The starting design was a 65-residue minibinder with three helices, the first two of which lay against a loop-rich patch of the target. That target was an alpha-L-arabinofuranosidase B arabinose-binding domain-containing protein from Actinoplanes, and the sequence used may represent a single domain of it. All structures and binding outcomes described here were computed, and none was tested by experiment.

Target sequence: MGTLGMAAVSFLALRGGDPTAEPEFLTGTVPPAPPPAQTVIIEPTASSSPAYSFSPFGNAPTSRVRHRSKPITTSPTPRRSPAVTLTVGSTVALTVADRPGYRVRHRDFLGRVDPIGPSRDDPGRPDSSFTARTGIANSGCVSLESVNYPGYFLRHQNFEIKLQQRDRSDLFAQDATFCPIVIRSGAALTLRSINYPDLFVAEAGDRLFLREDGALALVPRAV

Starting binder sequence: MPTMSFDEYHERVKPEMSPEQQRAFRRLMLAVQRGEPSFARDEAGLFSLEQLEEIYEEAKRIVAQ

The two are predicted to dock like this:
């Protein structure tokens, strides 16, 4: 028993913990709504647009060519900019939406948000430059390599964002892979952890953490 | 120094947990990291009391070193 690994995994005994399935209950708690609903991730809403038929738009007018055209443009006001993106291969500053003088940076090997001054000699400028790489654990996401510490990536560990040298473990690969999620109608993005998909990079004080709420809204800018 | 990080602990227990249990596990661990005792309970009853006690004690050891 006393293993040094600590009982960290006594769960081995989860052998089934099948006593008689005795749920630990709180009186009055609703039974956990097991996933039924979720289960059926139903086809996302027919989104499949129907076979045709339906678009609400309806079938409109299909009389002819396929789609075409409709006059759509109205000009009153142009619109918002194109959606922000975080392109693999680009080197960027991750600026904070609502606070554009603030950027994600590393300092003391910890992920932080700091104001970056206008001086070219501000050490925060090199510390806030990252190259977006193909996500180490998933090519649909990204990993963020420090420009001034090559081979070092932002990763979460113990729910904190840190800058660490890449190693060959699968755990590092997962911890250093973040999936950009566009928000605010394209004006910003957040970074979701790939291995803790309910958690996002968020700010608390001047440090960065993973949290389920309060995701930091970012606007990447080329540097 | 801790013998194990939360991330390593998560990896060790993950194969034996459903996705719902994994999410609850992360919330329990995060509550310990934030010092919030109100998250000591498994709200959906996904773990036995013995399992919760083990999770909570291990998480506290990880945080305290």
């Amino acid at each position: 028993m006393g293993t040094l690994g600590m009982a960290a995994v006594s769960f081995l005994a989860l052998r089934g913990g099948d006593p008689t399935a005795e749920p630990e209950f709180l009186t009055g708690t609703v039974p956990p709504a097991p996933p039924p609903a979720q289960t059926v991730i139903i086809e996302p809403t027919a989104s499949s647009s129907p076979a045709y038929s339906f678009s609400p738009f309806g079938n409109a007018p299909t009389s002819r060519v396929r789609h075409r055209s409709k006059p759509i443009t109205t000009s009153p006001t142009p619109r918002r900019s194109p959606a922000v993106t975080l392109t693999v291969g680009s080197t960027v500053a991750l600026t904070v939406a609502d606070r554009p003088g603030y950027r994600v940076r590393h300092r003391d090997f910890l992920g932080r948000v700091d104001p970056i001054g206008p001086s070219r000699d501000d050490p925060g400028r090199p510390d806030s430059s990252f190259t977006a790489r193909t996500g180490i654990a998933n090519s649909g996401c990204v990993s963020l390599e420090s420009v001034n510490y090559p081979g070092y990536f932002l990763r979460h560990q113990n729910f904190e964002i840190k800058l660490q040298q890449r190693d060959r473990s699968d755990l590092f690969a997962q911890d250093a892979t973040f999936c950009p999620i566009v928000i605010r109608s394209g004006a910003a993005l957040t970074l979701r952890s790939i291995n803790y998909p309910d958690l996002f990079v968020a700010e608390a004080g001047d440090r960065l953490f993973l949290r389920e709420d309060g995701a930091l809204a970012l606007v990447p800018r080329a540097v | 120094m801790p013998t194990m990080s939360f991330d390593e602990y998560h990896e060790r227990v993950k194969p034996e947990m459903s996705p719902e249990q994994q999410r609850a596990f992360r919330r329990l661990m995060l509550a310990v990291q934030r010092g919030e005792p109100s998250f000591a309970r498994d709200e959906a009853g996904l773990f036995s009391l013995e399992q919760l006690e083990e999770i909570y004690e291990e998480a506290k050891r990880i945080v305290a070193q």

On binder helix 1, Phe6 rested on target Asn158 and Phe159 and hydrogen-bonded to Asn158 through its backbone. Binder Asp7 formed hydrogen bonds with target His156, Tyr196 and the Asn158 backbone, while His10 lay against target Tyr196. On helix 2, Met29, Leu30 and Gln33 gathered around target Phe159, and Arg26 made a salt bridge with target Asp198. Each variant was built from, and compared with, the parent sequence, meaning the best design up to that point.

The first variant combined Glu11→Asp and Ala44→Gly. Glu11, on helix 1, had rested against target Leu171, whereas Ala44, in a loop, had no persistent target contact. The pair was predicted to improve binding and became the parent sequence. Asp11 only grazed Leu171, and Gly44 remained free of the target. The binder shifted, with its Asp7 gaining contact with target Asp175 and losing the hydrogen bond to target Tyr196. A shorter acid or a more flexible loop may have let the binder settle differently, but neither mutation could be credited alone.

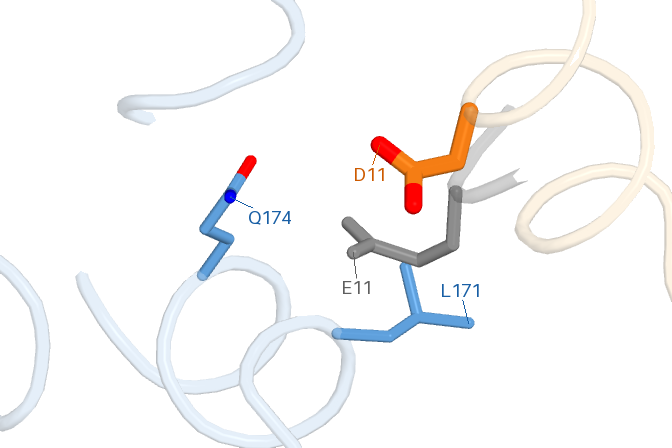
Glu11→Asp beside target Leu171 and Gln174, with the old side chain in gray, the new one in orange and target residues in blue. Here and below, any dashes link polar atoms that lie close in one sampled model; only those that persist from model to model count as bonds in the text.

Pro19→Val and Arg26→Ser were introduced together in helix 2. Pro19 had made no lasting contact with the target, while Arg26 had lain against target Tyr196 and paired with Asp198. The result was a large predicted loss, and the variant was discarded. No reliable placement of the binder emerged. Serine has neither the reach nor the charge to replace the arginine salt bridge, which was a plausible cause, although removing the proline could also have mattered.

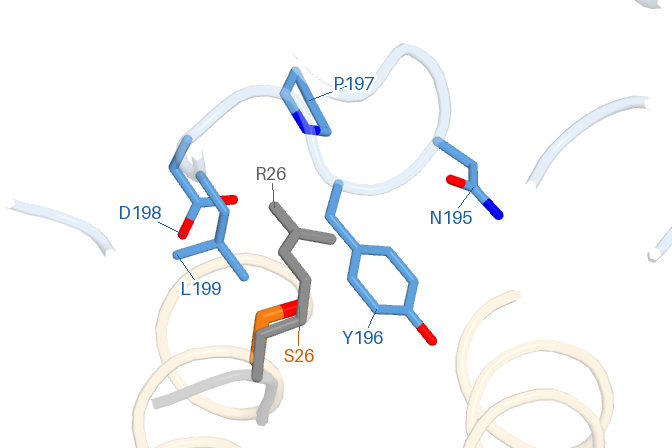
Arg26→Ser, with the variant overlaid on the parent pose, near target Asn195, Tyr196, Pro197, Asp198 and Leu199.

Met17→Ile altered a binder loop residue between helices 1 and 2 that had no regular contact with the target. Predicted binding was much weaker, and methionine was retained. The variant could not be positioned with confidence, which the contacts did not explain. One possibility was that the branched isoleucine disturbed the binder's own packing.

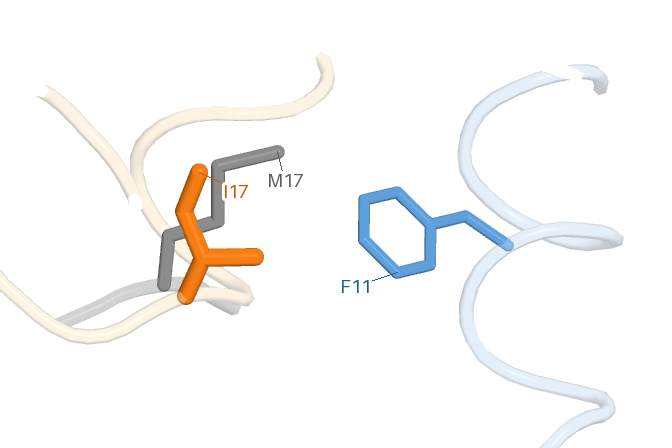
Met17→Ile, with the variant overlaid on the parent pose, near target Phe11.

Phe47→Tyr added a hydroxyl to an aromatic residue in the loop preceding helix 3, where the phenylalanine had not consistently touched the target. This mutation gave a predicted gain and was carried forward. The binder adopted a different pose, in which Tyr47 lay against target Asn158. A more polar ring may have suited the edge of this polar site, but no hydrogen bond from the hydroxyl to the target was seen, and the gain may have reflected the rearrangement as a whole.

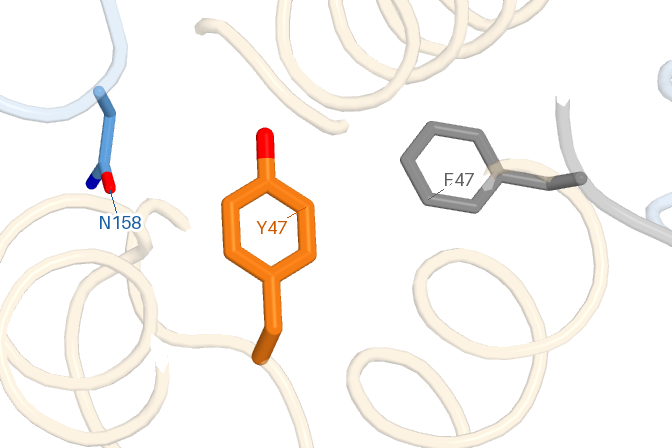
Phe47→Tyr beside target Asn158, with the earlier binder overlaid on the new pose.

Another variant paired Asp7→Ala with Arg26→Asn. Asp7 had hydrogen-bonded to target His156 and the Asn158 backbone and touched Gln157, Leu171 and the like-charged Asp175. Arg26 had spanned target Phe159 and Tyr196 while forming its salt bridge with Asp198. Together the mutations were predicted to impair binding severely, and neither was kept. The complex had no dependable arrangement. Alanine offers no side-chain hydrogen bonds, and asparagine is short and neutral, so a polar anchor was probably removed from each of the two helices. Their separate contributions could not be resolved.

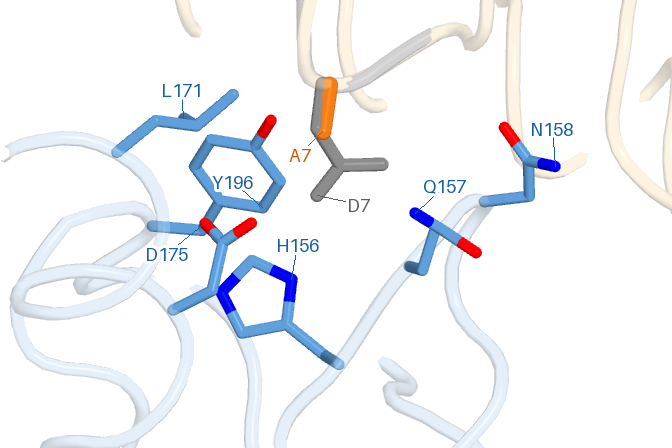
Asp7→Ala, with the variant overlaid on the parent pose, among target His156, Gln157, Asn158, Leu171, Asp175 and Tyr196.

Leu30→Phe enlarged a helix 2 side chain that had nestled against target Phe159 and Leu199. A large predicted loss followed, so leucine stayed. No well-defined binding pose was obtained. Although both residues are hydrophobic, the broad, rigid ring probably did not fit the space that leucine had filled.

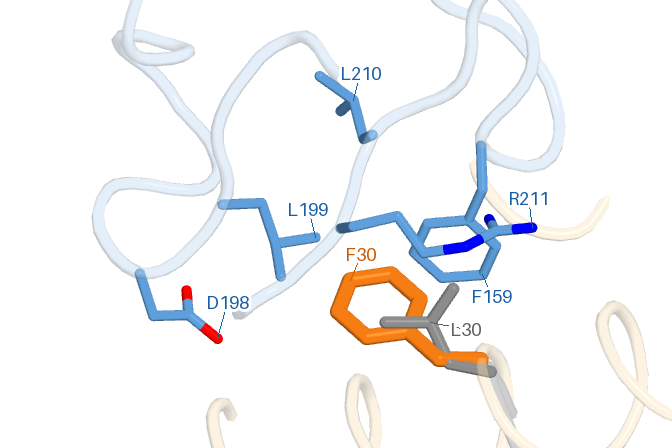
Leu30→Phe, with the variant overlaid on the parent pose, among target Phe159, Asp198, Leu199, Leu210 and Arg211.

Leu46→Asn placed an amide at a binder loop position where leucine had only brushed target Asn158. Predicted binding was much stronger, and the variant became the parent sequence. Asn46 formed a hydrogen bond with Asn158. As the pose shifted, binder Gln33 gave up its hydrogen bond to the Asn158 backbone, formed one with target Arg211 and came to rest on Phe209. The likely explanation was that a side chain of similar size could now both donate and accept hydrogen bonds beside a polar partner, perhaps helped by the repositioning of Gln33.

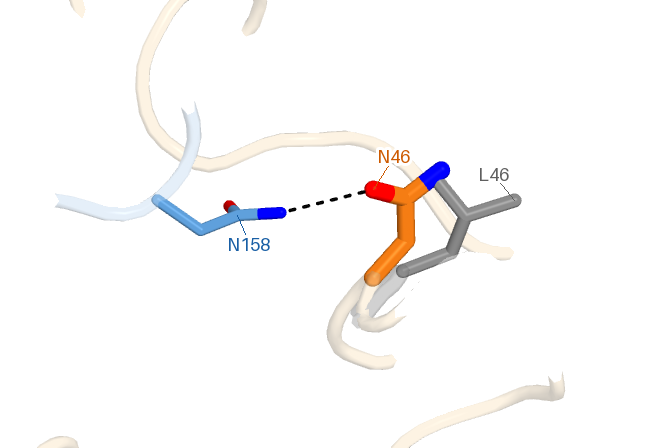
Leu46→Asn beside target Asn158.

Tyr47→Phe reversed the earlier mutation, now with Asn46 next to it, at a position where tyrosine had been lying against target Asn158. Predicted binding was essentially unchanged, and the parent sequence kept its tyrosine. Phe47 made the same contact. In a shifted pose, the binder's Gly44 backbone hydrogen-bonded to target Asn158 and Lys162, Leu30 reached target Arg211, and Gln33 left target Phe209. In this background the ring alone appeared sufficient, suggesting that the earlier benefit of tyrosine had depended on its surroundings.

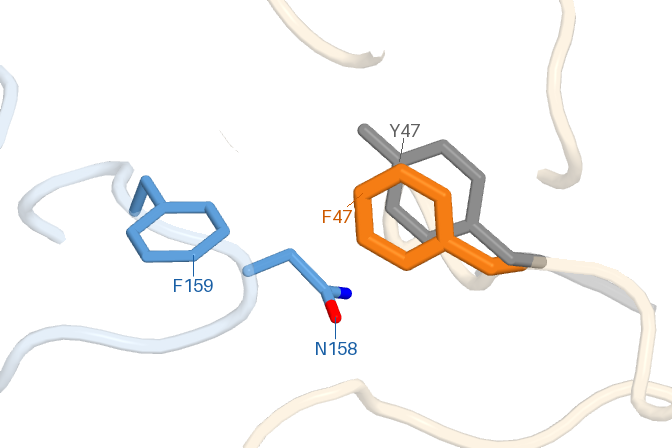
Tyr47→Phe near target Asn158 and Phe159, with the parent binder overlaid on the new pose.

His10→Trp put a larger ring on helix 1, where histidine had rested against target Tyr196. The mutation was predicted to impair binding greatly and was rejected. The binder moved, and Trp10 made only glancing contact with Tyr196. The bulky indole presumably could not take up the position of the compact imidazole, so its additional surface went unused.

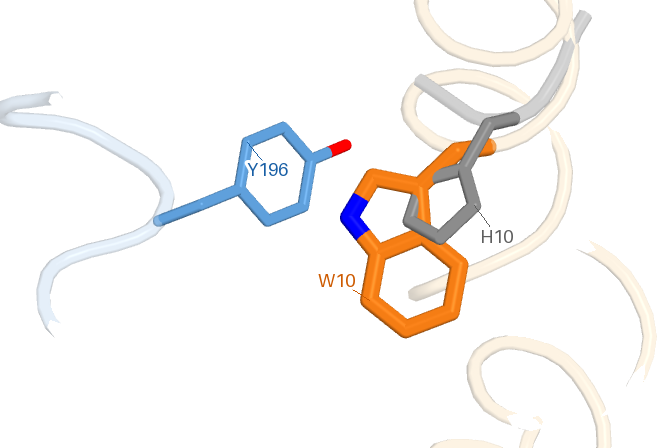
His10→Trp beside target Tyr196.

Gly44→Pro constrained a binder loop residue that had lightly touched target Asn158 and Lys162. This produced a predicted loss, and glycine was retained. Pro44 settled against target Glu160, but the pose shifted and binder Arg41 lost its salt bridge to that residue. Binder Gln33 also left target Phe159 and regained its hydrogen bond to the Asn158 backbone. Proline's restricted backbone may have reshaped the loop, trading a charge pair for a less useful contact.

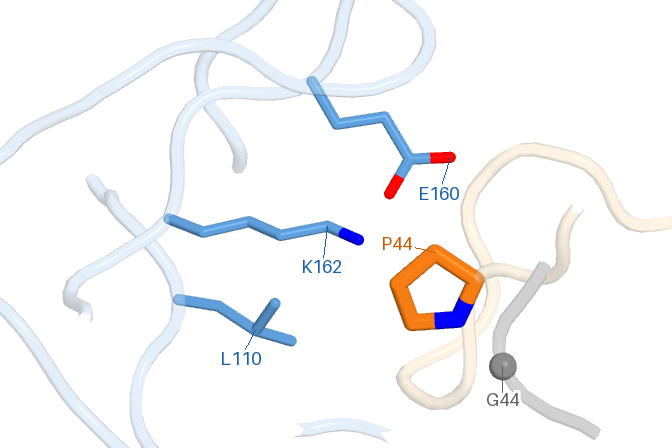
Gly44→Pro near target Leu110, Glu160 and Lys162, with the parent binder overlaid on the new pose.

Asp7→Met was combined with Ser38→Val. Asp7 had kept its hydrogen bonds to target His156 and the Asn158 backbone, alongside Gln157, Leu171 and Asp175, whereas the loop residue Ser38 had no stable target contact. Predicted binding was far weaker, and both mutations were dropped. The binder had no convincing placement. Methionine would have removed the repulsion from Asp175 but could not have reproduced the carboxylate's hydrogen bonds. As with alanine, the result suggested that those bonds outweighed the unfavorable charge, although a second mutation was present in both cases.

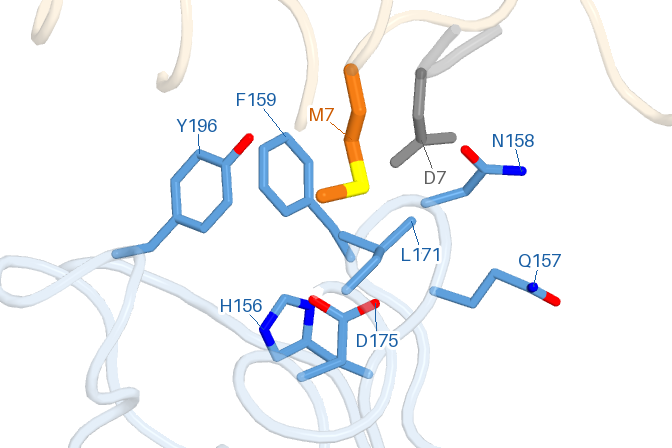
Asp7→Met, with the variant overlaid on the parent pose, among target His156, Gln157, Asn158, Phe159, Leu171, Asp175 and Tyr196.

Ile55→Val shortened a helix 3 side chain that had made no sustained contact with the target. The mutation was neutral for predicted binding and was not adopted. Val55 likewise stayed off the target, despite some movement of the binder. Losing a methyl group outside the interface was apparently tolerated.

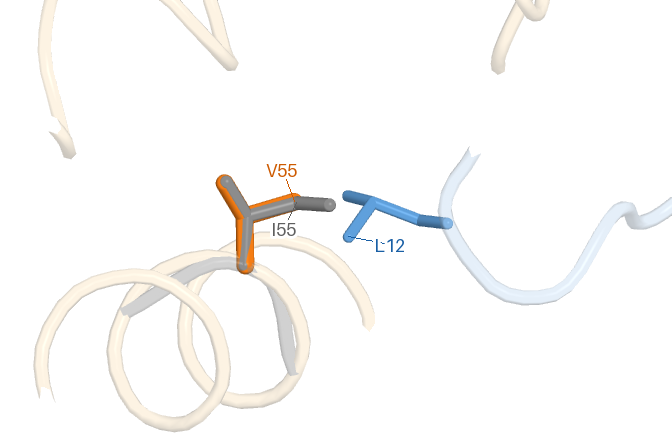
Ile55→Val near target Leu12, with the parent binder overlaid on the new pose.

Phe39→Ile replaced an aromatic residue with an aliphatic one at a binder loop position that had not steadily engaged the target. There was no appreciable predicted gain or loss, and the parent sequence stood. Ile39 also lacked a lasting contact. The pose shifted so that binder Leu28, Pro37 and Glu58 met target Leu14, Ser10 and Phe11, respectively. These additional contacts near the target's N-terminus seemed to contribute little.

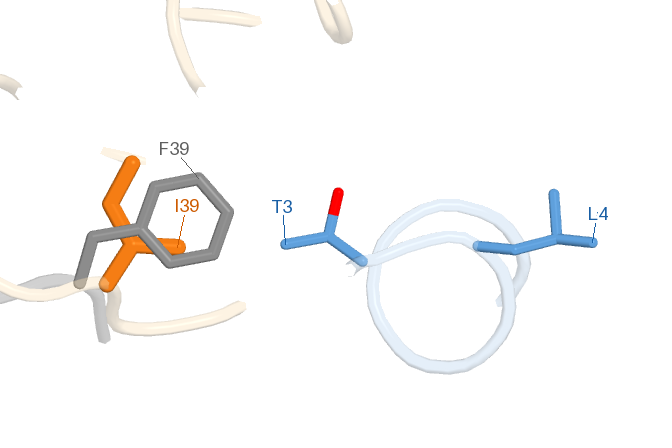
Phe39→Ile near target Thr3 and Leu4.

Arg34→Val removed a positive charge from helix 2, where the arginine had lain against the similarly charged target Arg211. Binding was predicted to be much weaker, so arginine was kept. The binder took up a different pose, with Val34 against target Phe209. Arginine side chains can stack despite their like charges, and that contact may have helped to orient the binder. Valine is also less favorable in a helix, which could have added to the loss.

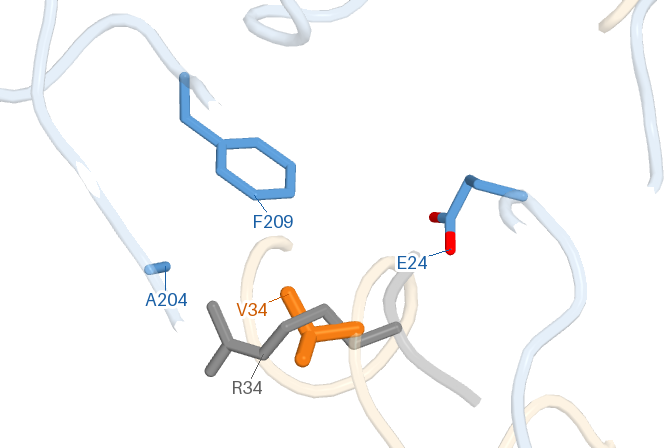
Arg34→Val near target Glu24, Ala204 and Phe209, with the parent binder overlaid on the new pose.

Arg23→Ala truncated a helix 2 residue that had touched target Asp198. Predicted binding remained about the same, and the mutation was not carried forward. The pose shifted, and Ala23 scarcely reached Asp198. Unlike Arg26, Arg23 had not formed a salt bridge with this aspartate, which may explain why its side chain was dispensable.

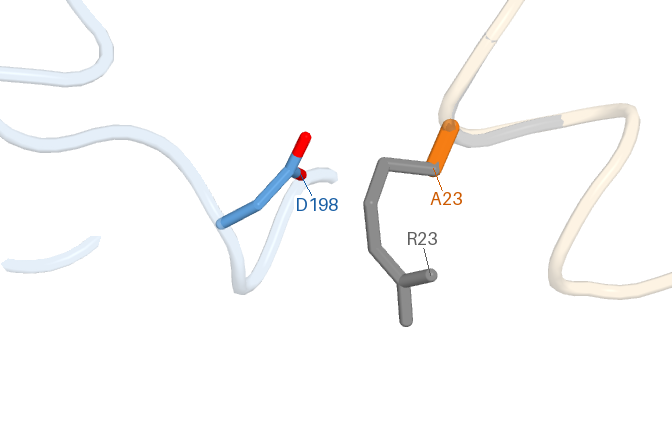
Arg23→Ala beside target Asp198, with the parent binder overlaid on the new pose.

The best design overall was the one obtained with Leu46→Asn, which also carried Glu11→Asp, Ala44→Gly and Phe47→Tyr. Its predicted binding was much stronger than that of the starting design, and its interface was modelled with confidence.

Final binder sequence: MPTMSFDEYHDRVKPEMSPEQQRAFRRLMLAVQRGEPSFARDEGGNYSLEQLEEIYEEAKRIVAQ

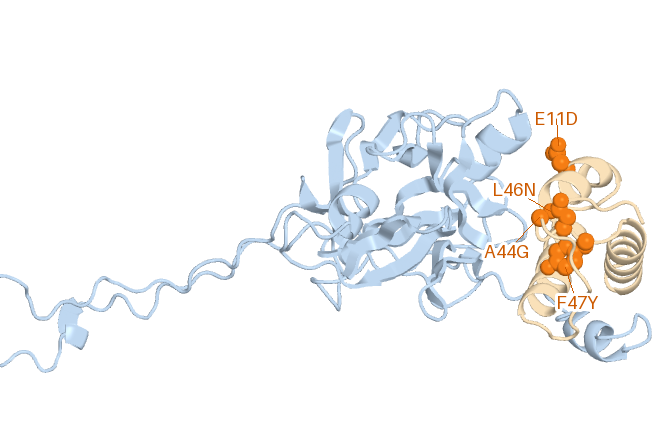
The final complex, with the target in pale blue, the binder in pale orange and side chains that differ from the starting design as orange spheres.

Taken together, the predictions favored a binder that covered target Phe159 with closely fitting side chains and met neighboring Asn158 with hydrogen bonds. Binder Phe6, Met29, Leu30 and Gln33 surrounded Phe159, with leucine preferred to phenylalanine at position 30, and the compact His10 suited target Tyr196 better than tryptophan. The clearest predicted gain came from a polar amide at binder position 46, facing Asn158, supported by an aromatic ring at position 47 that could be either tyrosine or phenylalanine.

The predictions also favored retaining binder Asp7 against target His156 and the Asn158 backbone, and a long, positive Arg26 against target Asp198, although both were changed only in double mutants. Glycine was preferred to proline at binder position 44, where it was compatible with the salt bridge from Arg41 to target Glu160. Binder positions 23, 39 and 55 tolerated the smaller residues tried. The changes to avoid were larger rings at positions 10 and 30, isoleucine in place of Met17 despite its lack of steady target contact, and removal of Asp7 or Arg34 merely because a like charge lay nearby.